The target is a YokE-like PH domain-containing protein from Bacteroidota.

Target sequence: MINDLKKFLNEKQDLRAVEKTLKKINSLLILNEEVKYIVVQKKPAINWSPDCIVLTNKRIIFCRPRNFGLAMDVHGYNWKDVADCHIKEGIMRATFTMRTVRNRSNMMDYLPKNQARKLYQFAQEREGEMREFRRQRELEDKRATAGGGTVVNNAQTPNESS

Starting minibinder: SILKELIKYYKFTAKYYEKITGKPGSELAKLLKDEAAFERFLKKAMKKLGKDSEEFKTMVEFGEIMFDFEDEFEELMKELEEMQ

Predicted starting complex, target first:
């Protein structure tokens, strides 16, 4: 768990904001959920700590510190519920926008452009994994249905690949 | 640490700051404390050099690092003061 976070240190992030974010969200992570990346907003007028987007293997989480960092607004979205994502790049900053299948949206501006690109790429990879997972489930359902009431436990031919 | 590269990018950007604005390159250190001012310089640089030029892209990347990573910015500023 801590070892996974060392991978993010090679990307030169705001360690103070990352550490504060991790402390607040750690109790909100679900079983087998790992933080993979954190994107830190660089808006200059924030009084105590910047807003962040946390990417996990299961969710995208928008974190907005409140009350001088003593509290945090947290909005998590499972990757399966994310319908699309969009980034809008300026010269040095970017805005990330996300929409869910239920017409909810969230966005964060003033993101470092390179981090916003990684965020977008990560989200696209998660969408592809969800699409592949559903395809595999559909194929297994068709195989089970084609087997009807007789379950064939590979008694005939174990000549498979993959 | 990328301090050696940051020094190189600083000198490169200061050279183009002089060429594009006519102001002394030494003013870049002040510009790196004012993101809006630096972005205005980048807009001028884009018009003169083109958005696809390697020189413009280099200065954008340098600015991104300076305004995104406070520790790297502080290291560079400290090193620049010692070089005077």
């Amino acid at each position: 768990m801590i070892n996974d976070l060392k991978k993010f240190l090679n990307e030169k992030q705001d360690l103070r904001a990352v550490e504060k974010t991790l402390k607040k969200i750690n109790s909100l992570l679900i079983l087998n959920e790992e933080v993979k990346y954190i994107v830190v907003q660089k808006k200059p007028a924030i009084n105590w700590s910047p807003d962040c987007i946390v990417l996990t293997n299961k969710r995208i989480i928008f974190c907005r510190p409140r009350n001088f960092g003593l509290a945090m607004d947290v909005h998590g979205y499972n990757w399966k519920d994310v319908a699309d994502c969009h980034i809008k790049e300026g010269i040095m900053r970017a805005t990330f926008t996300m929409r869910t299948v239920r017409n909810r949206s969230n966005m964060m501006d003033y993101l470092p452009k390179n981090q916003a690109r990684k965020l977008y790429q990560f989200a696209q990879e998660r969408e592809g994994e969800m699409r592949e997972f559903r395809r595999q489930r559909e194929l297994e359902d068709k195989r089970a249905t084609a087997g009807g009431g007789t379950v064939v436990n590979n008694a005939q031919t174990p000549n498979e690949s993959s | 640490s990328i301090l050696k590269e940051l020094i190189k990018y600083y000198k490169f950007t200061a050279k183009y700051y002089e060429k594009i604005t006519g102001k002394p390159g030494s003013e870049l250190a002040k510009l790196l404390k004012d993101e809006a001012a630096f972005e205005r310089f980048l807009k001028k640089a884009m018009k003169k050099l083109g958005k696809d030029s390697e020189e413009f892209k280099t200065m954008v990347e340098f600015g991104e690092i300076m305004f995104d990573f406070e520790d790297e910015f502080e290291e560079l500023m400290k090193e620049l003061e010692e070089m005077q």

All structures and binding outcomes here are computed predictions, not measurements.

## Mutant 1

What's the verdict on A36I, K57Q and E70P in the binder?

Prediction: Neutral, with binding about the same. None of these positions, on helices 3, 4 and 5, holds a steady target contact before or after. Elsewhere the binder gains contacts with target I2 and L5, while its F69 loses target K12. The starting design remains the current lead.

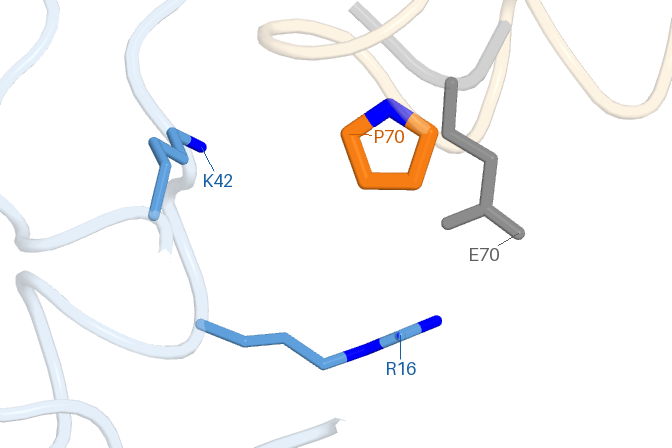
E70P near target R16 and K42, with the old side chain gray, the new one orange and target residues blue. Throughout, dashed lines are the polar contacts of just the one model drawn; the text counts only contacts that most of the models share.

## Mutant 2

True or false: the I2V, F56W, D68G mutant would outperform the current lead.

Prediction: False, the two would roughly tie. Binder V2 gains packing on target F8, and position 56 still only grazes target I91. Glycine at 68, on helix 4, gives up a salt bridge with target R93 and a backbone hydrogen bond to target K42. Other changes may compensate, including a new backbone hydrogen bond from binder F67 to R93. The mutations are not kept.

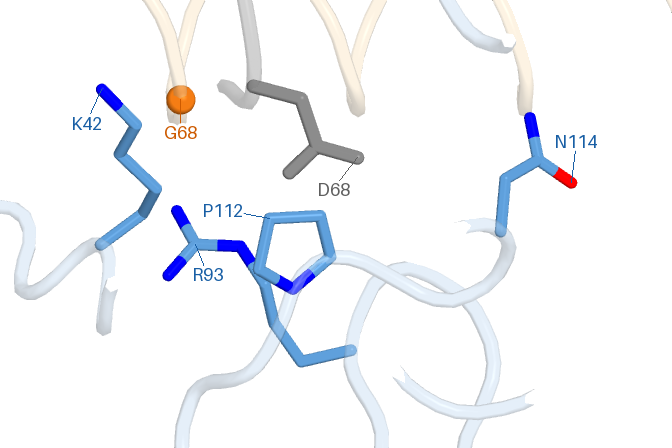
D68G beside target K42, R93, P112 and N114.

## Mutant 3

True or false: I2K with G63E weakens binding to the target.

Prediction: True, it becomes far weaker, and the model cannot place the binder reliably. In the current lead, binder I2 has no steady contact, while G63 on helix 4 brushes target M92. Glutamate may crowd that greasy side chain and bring a charge against it, though the lysine could also be responsible. Both are dropped.

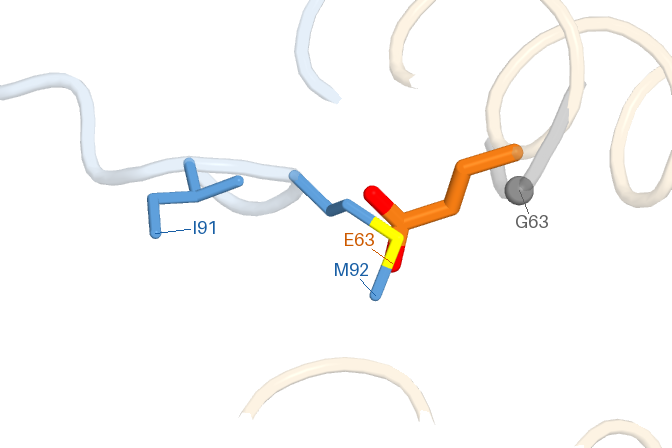
G63E laid onto the earlier design's pose, with target I91 and M92.

## Mutant 4

Do G63L and D68Y together compromise binding?

Prediction: Yes, severely, and no dependable binding arrangement emerges. Tyrosine cannot keep binder D68's salt bridge with target R93, but the glycine mutant tolerated that loss. Both a charged and a hydrophobic replacement for binder G63 have now appeared in much poorer mutants, suggesting little room beside target M92. The current lead stays.

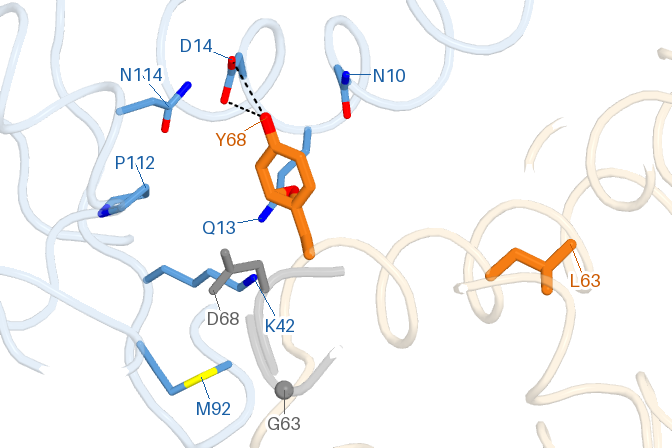
D68Y and G63L, with target residues including K42, M92 and P112.

## Mutant 5

Do I2W, F67W and D68T leave binding unchanged?

Prediction: No, binding goes down sharply, leaving the complex uncertain. Binder F67 on helix 4 packs against target M92, where a larger tryptophan may not fit. Threonine also removes the charge facing target R93, and position 2 gains bulk. The effects cannot be separated, and none of the mutations is retained.

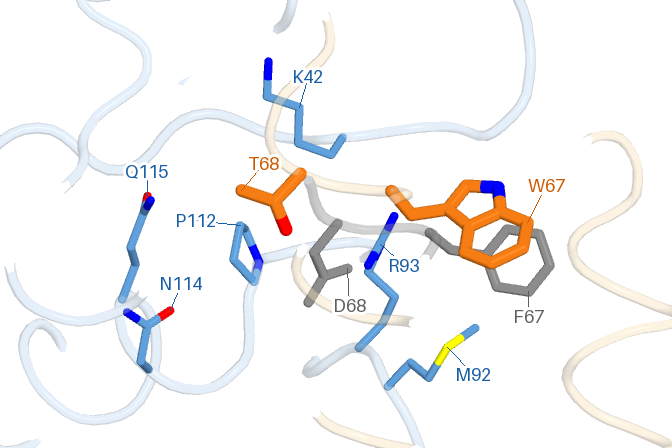
D68T and F67W, with target residues including K42, M92 and R93.

## Mutant 6

What happens to affinity when E39D and F69M are introduced into the binder?

Prediction: Affinity falls, with no trustworthy placement on the target. Binder F69, in the loop after helix 4, rests on target K12 and Q13, and flexible methionine may be a poor substitute for its flat ring. Binder E39 on helix 3 only skims target I91 and M92, so contacts say little about shortening it. The current lead is unchanged.

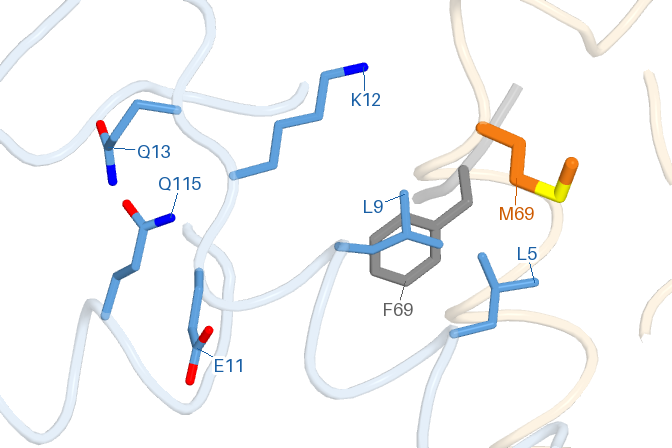
F69M, with target residues including L9, K12 and Q13.

## Mutant 7

What's the verdict on I2F with I65V?

Prediction: Favourable, as binding improves. Neither binder position had a steady contact before. Now F2 on helix 1 packs on target F8, and V65 on helix 4 packs on target F8 and L9. Binder Y9 also settles against target M1. Covering this hydrophobic target helix from two binder helices plausibly explains the gain, though neither mutation can take sole credit. This mutant becomes the current lead.

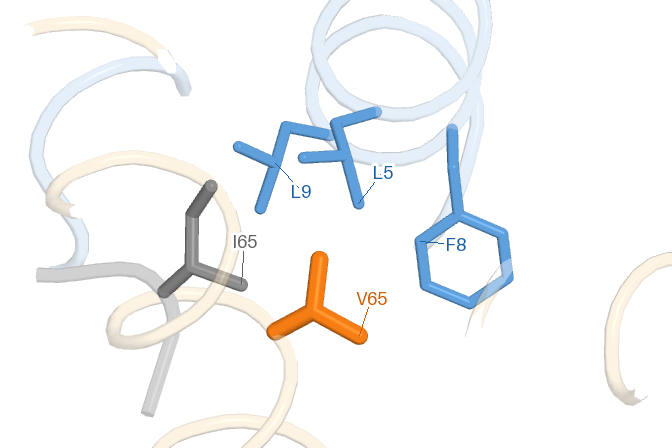
I65V beside target L5, F8 and L9.

## Mutant 8

True or false: the E39M, E72L mutant would outperform the current lead.

Prediction: False, it would underperform badly, with no convincing fit to the target. Binder E72 on helix 5 packs on target F8, and E39 lies at the edge of target I91 and M92. Greasier side chains might seem suited to such neighbours, and the contacts do not explain the drop. Both glutamates stay.

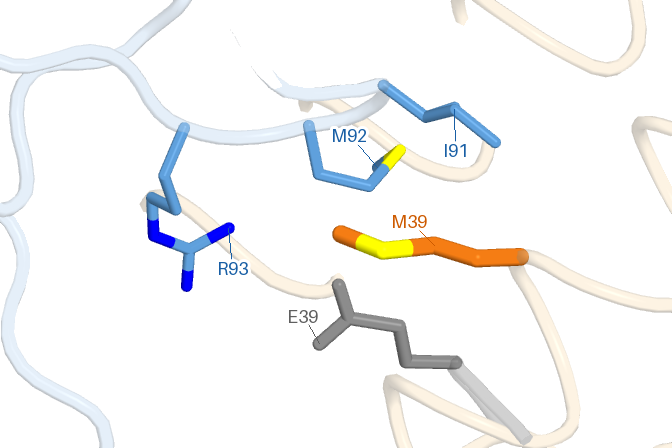
E39M near target I91, M92 and R93.

## Mutant 9

True or false: F2Y, Y9R and L42N together weaken binding.

Prediction: True, it becomes much weaker, and the binder's position is unresolved. In the current lead, binder F2 packs on target F8. Binder Y9 packs on target M1, D4 and L5 and hydrogen-bonds to the M1 backbone, while L42 on helix 3 covers target I91 and M92. Every mutation adds polarity against largely hydrophobic partners, a likely cause of the loss. None is carried forward.

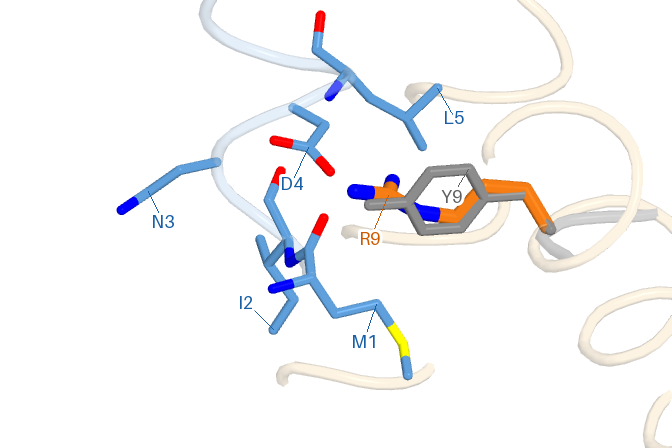
Y9R laid onto the earlier design's pose, with target residues including M1, D4 and L5.

## Mutant 10

Do Y9A, E61A and E70P compromise binding?

Prediction: They don't; they strengthen it greatly. Binder A9 loses the tyrosine's hydrogen bond and keeps only its packing on target M1. On helix 4, E61 lay against target L5, K6 and L9, whereas A61 touches just L5. P70 lightly brushes target D14 and K42.

Meanwhile, binder F2 gains target L5 and binder T58 gains target I2. Smaller side chains may let the target's first helix nestle in better, with one less charge beside its leucines. E70P also appeared in the neutral first mutant, which points tentatively to the alanines. All three mutations enter the current lead.

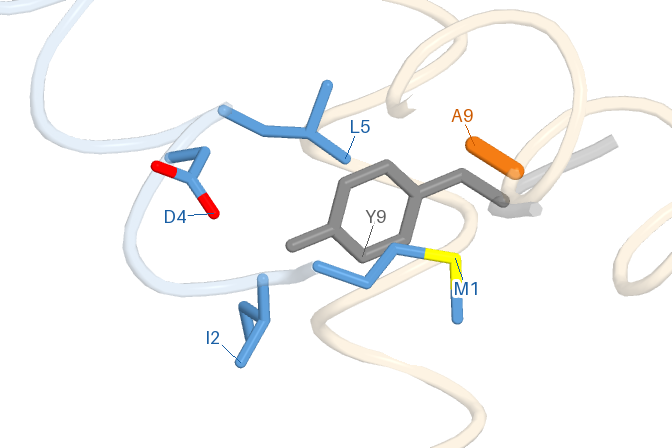
Y9A beside target M1, I2, D4 and L5.

## Mutant 11

Do K8E and E39S leave binding unchanged?

Prediction: No, binding drops steeply, and the model settles on no reliable complex. Binder K8 on helix 1 only grazes target M1, as E39 does target I91 and M92, so direct contacts offer little explanation. Still, aspartate, methionine and serine at 39 have each appeared in poorer mutants, always with a companion mutation. The current lead stands.

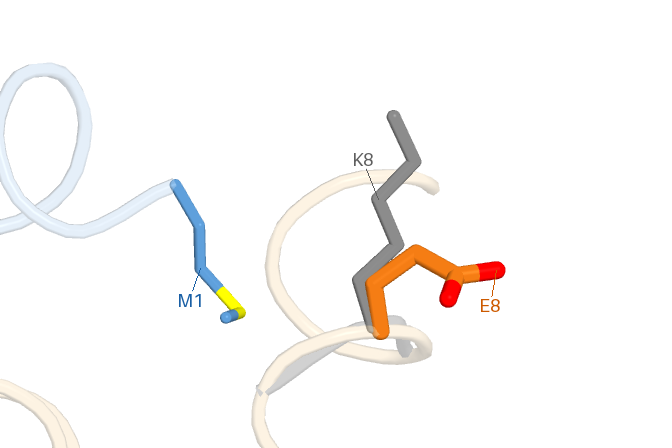
K8E laid onto the earlier design's pose, with target M1.

## Mutant 12

What happens to affinity when D68N and F69N are introduced?

Prediction: Affinity falls sharply. Binder N68 trades the salt bridge with target R93 for a hydrogen bond. It still touches target K42, but loses the backbone hydrogen bond there and its packing on target P112. Binder F69 spanned target F8, K12, Q13 and D14, while the smaller, polar N69 reaches only F8. A new salt bridge from binder E72 to target K12 evidently cannot make up the difference. Neither mutation is kept.

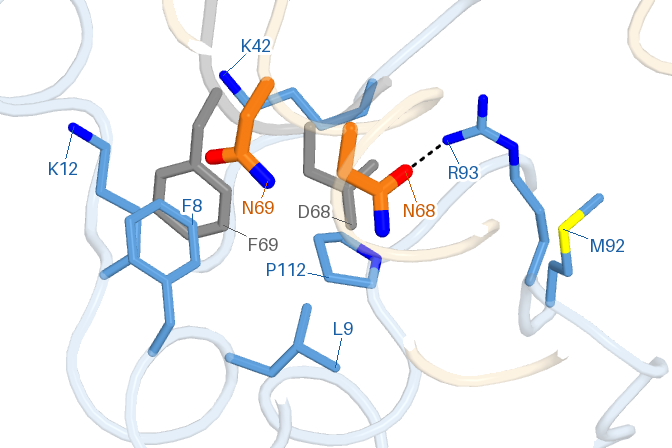
F69N and D68N, with target residues including F8, K12, K42 and R93.

## Mutant 13

What's the verdict on E5V with M46E?

Prediction: Neutral, with binding essentially unchanged. On helix 1, valine removes binder E5's like-charge clash with target D4 and packs on target D4 and L5. It also forfeits a hydrogen bond to the backbone of target M1, so the effects may cancel. Binder position 46 goes from no steady contact to a faint one with target I91. The current lead is retained.

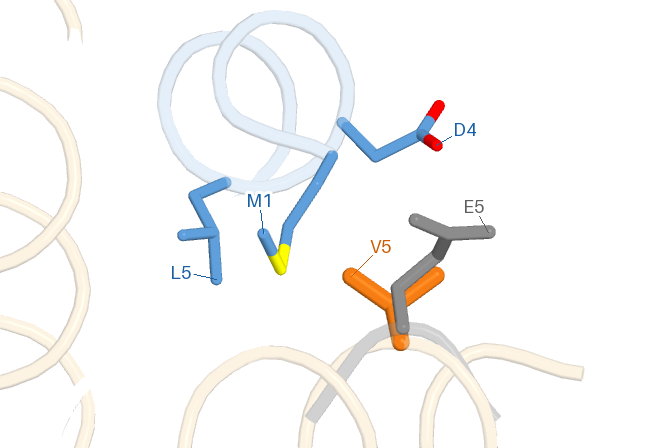
E5V beside target M1, D4 and L5.

## Mutant 14

True or false: the L42G, F69A mutant would outperform the current lead.

Prediction: False, it would fall far behind. Binder G42 loses the leucine's packing on target I91 and M92, leaving just a trace of contact with I91. Binder A69 keeps only target F8. Salt bridges from binder E64 to target K113 and binder D71 to target R16 also vanish. Stripping large hydrophobic side chains from two separate patches probably loosens the whole fit, despite new packing by binder E39 and V65. Both mutations are discarded.

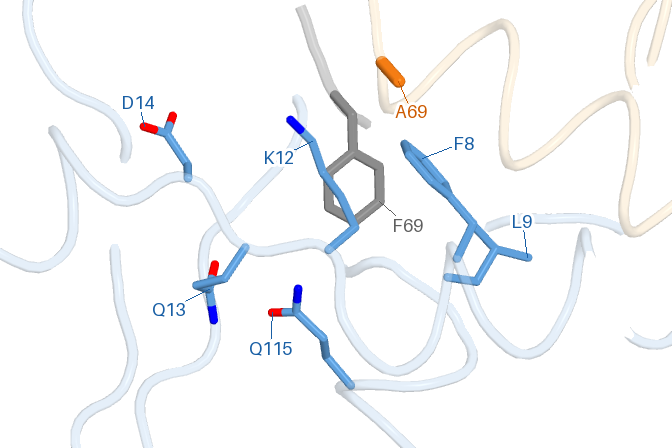
F69A, with target residues including F8, K12, Q13 and D14.

## Mutant 15

True or false: K8R, V60S and E64L together weaken binding.

Prediction: True, it becomes far weaker. Binder R8 grazes target M1 just as lysine did. On helix 4, polar S60 largely gives up valine's packing on target I91. Binder L64 still packs on target L9 and M92 but cannot form the salt bridge with target K113, and binder T58 loses target I2. The changes at 60 and 64 seem the likelier causes. The current lead stays.

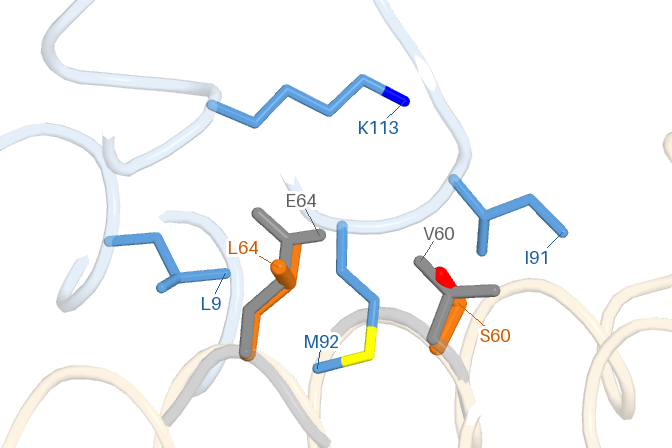
E64L and V60S beside target L9, I91, M92 and K113.

## What this target wants

The best design is mutant 10, which carries I2F, Y9A, E61A, I65V and E70P. It is predicted to bind far better than the starting design, with a confidently modelled interface.

Final sequence: SFLKELIKAYKFTAKYYEKITGKPGSELAKLLKDEAAFERFLKKAMKKLGKDSEEFKTMVAFGEVMFDFPDEFEELMKELEEMQ

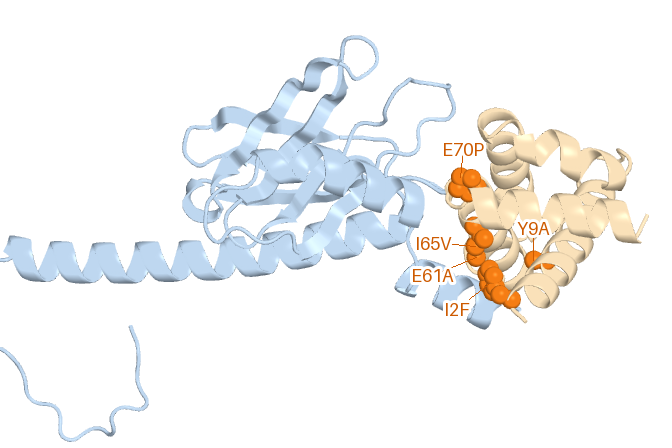
The final complex, with the target pale blue, the binder pale orange and side chains that differ from the start as orange spheres.

The predictions favor covering two hydrophobic patches, although every mutation was tested alongside others. Against the target's first helix (M1, I2, L5, F8 and L9), they favor phenylalanine at binder position 2, valine at 65 and small alanines at 9 and 61. Against the target's I91–M92 loop, they favor keeping the binder's hydrophobic F38, L42, V60 and F67, with glycine at 63 apparently leaving room. Binder F69 supplies a broad ring against target F8 and K12 to D14.

Acidic binder residues meet the surrounding positive charges: E35 and D68 pair with target R93, E64 with K113, and D71 with R16. D68 is not indispensable, since one mutant with glycine there holds level.

The predictions argue against enlarging binder G63, shrinking L42 or V60 or making them polar, replacing F69, and removing the charge at E64. They also favor leaving binder E39 alone, for reasons its slight contacts do not reveal.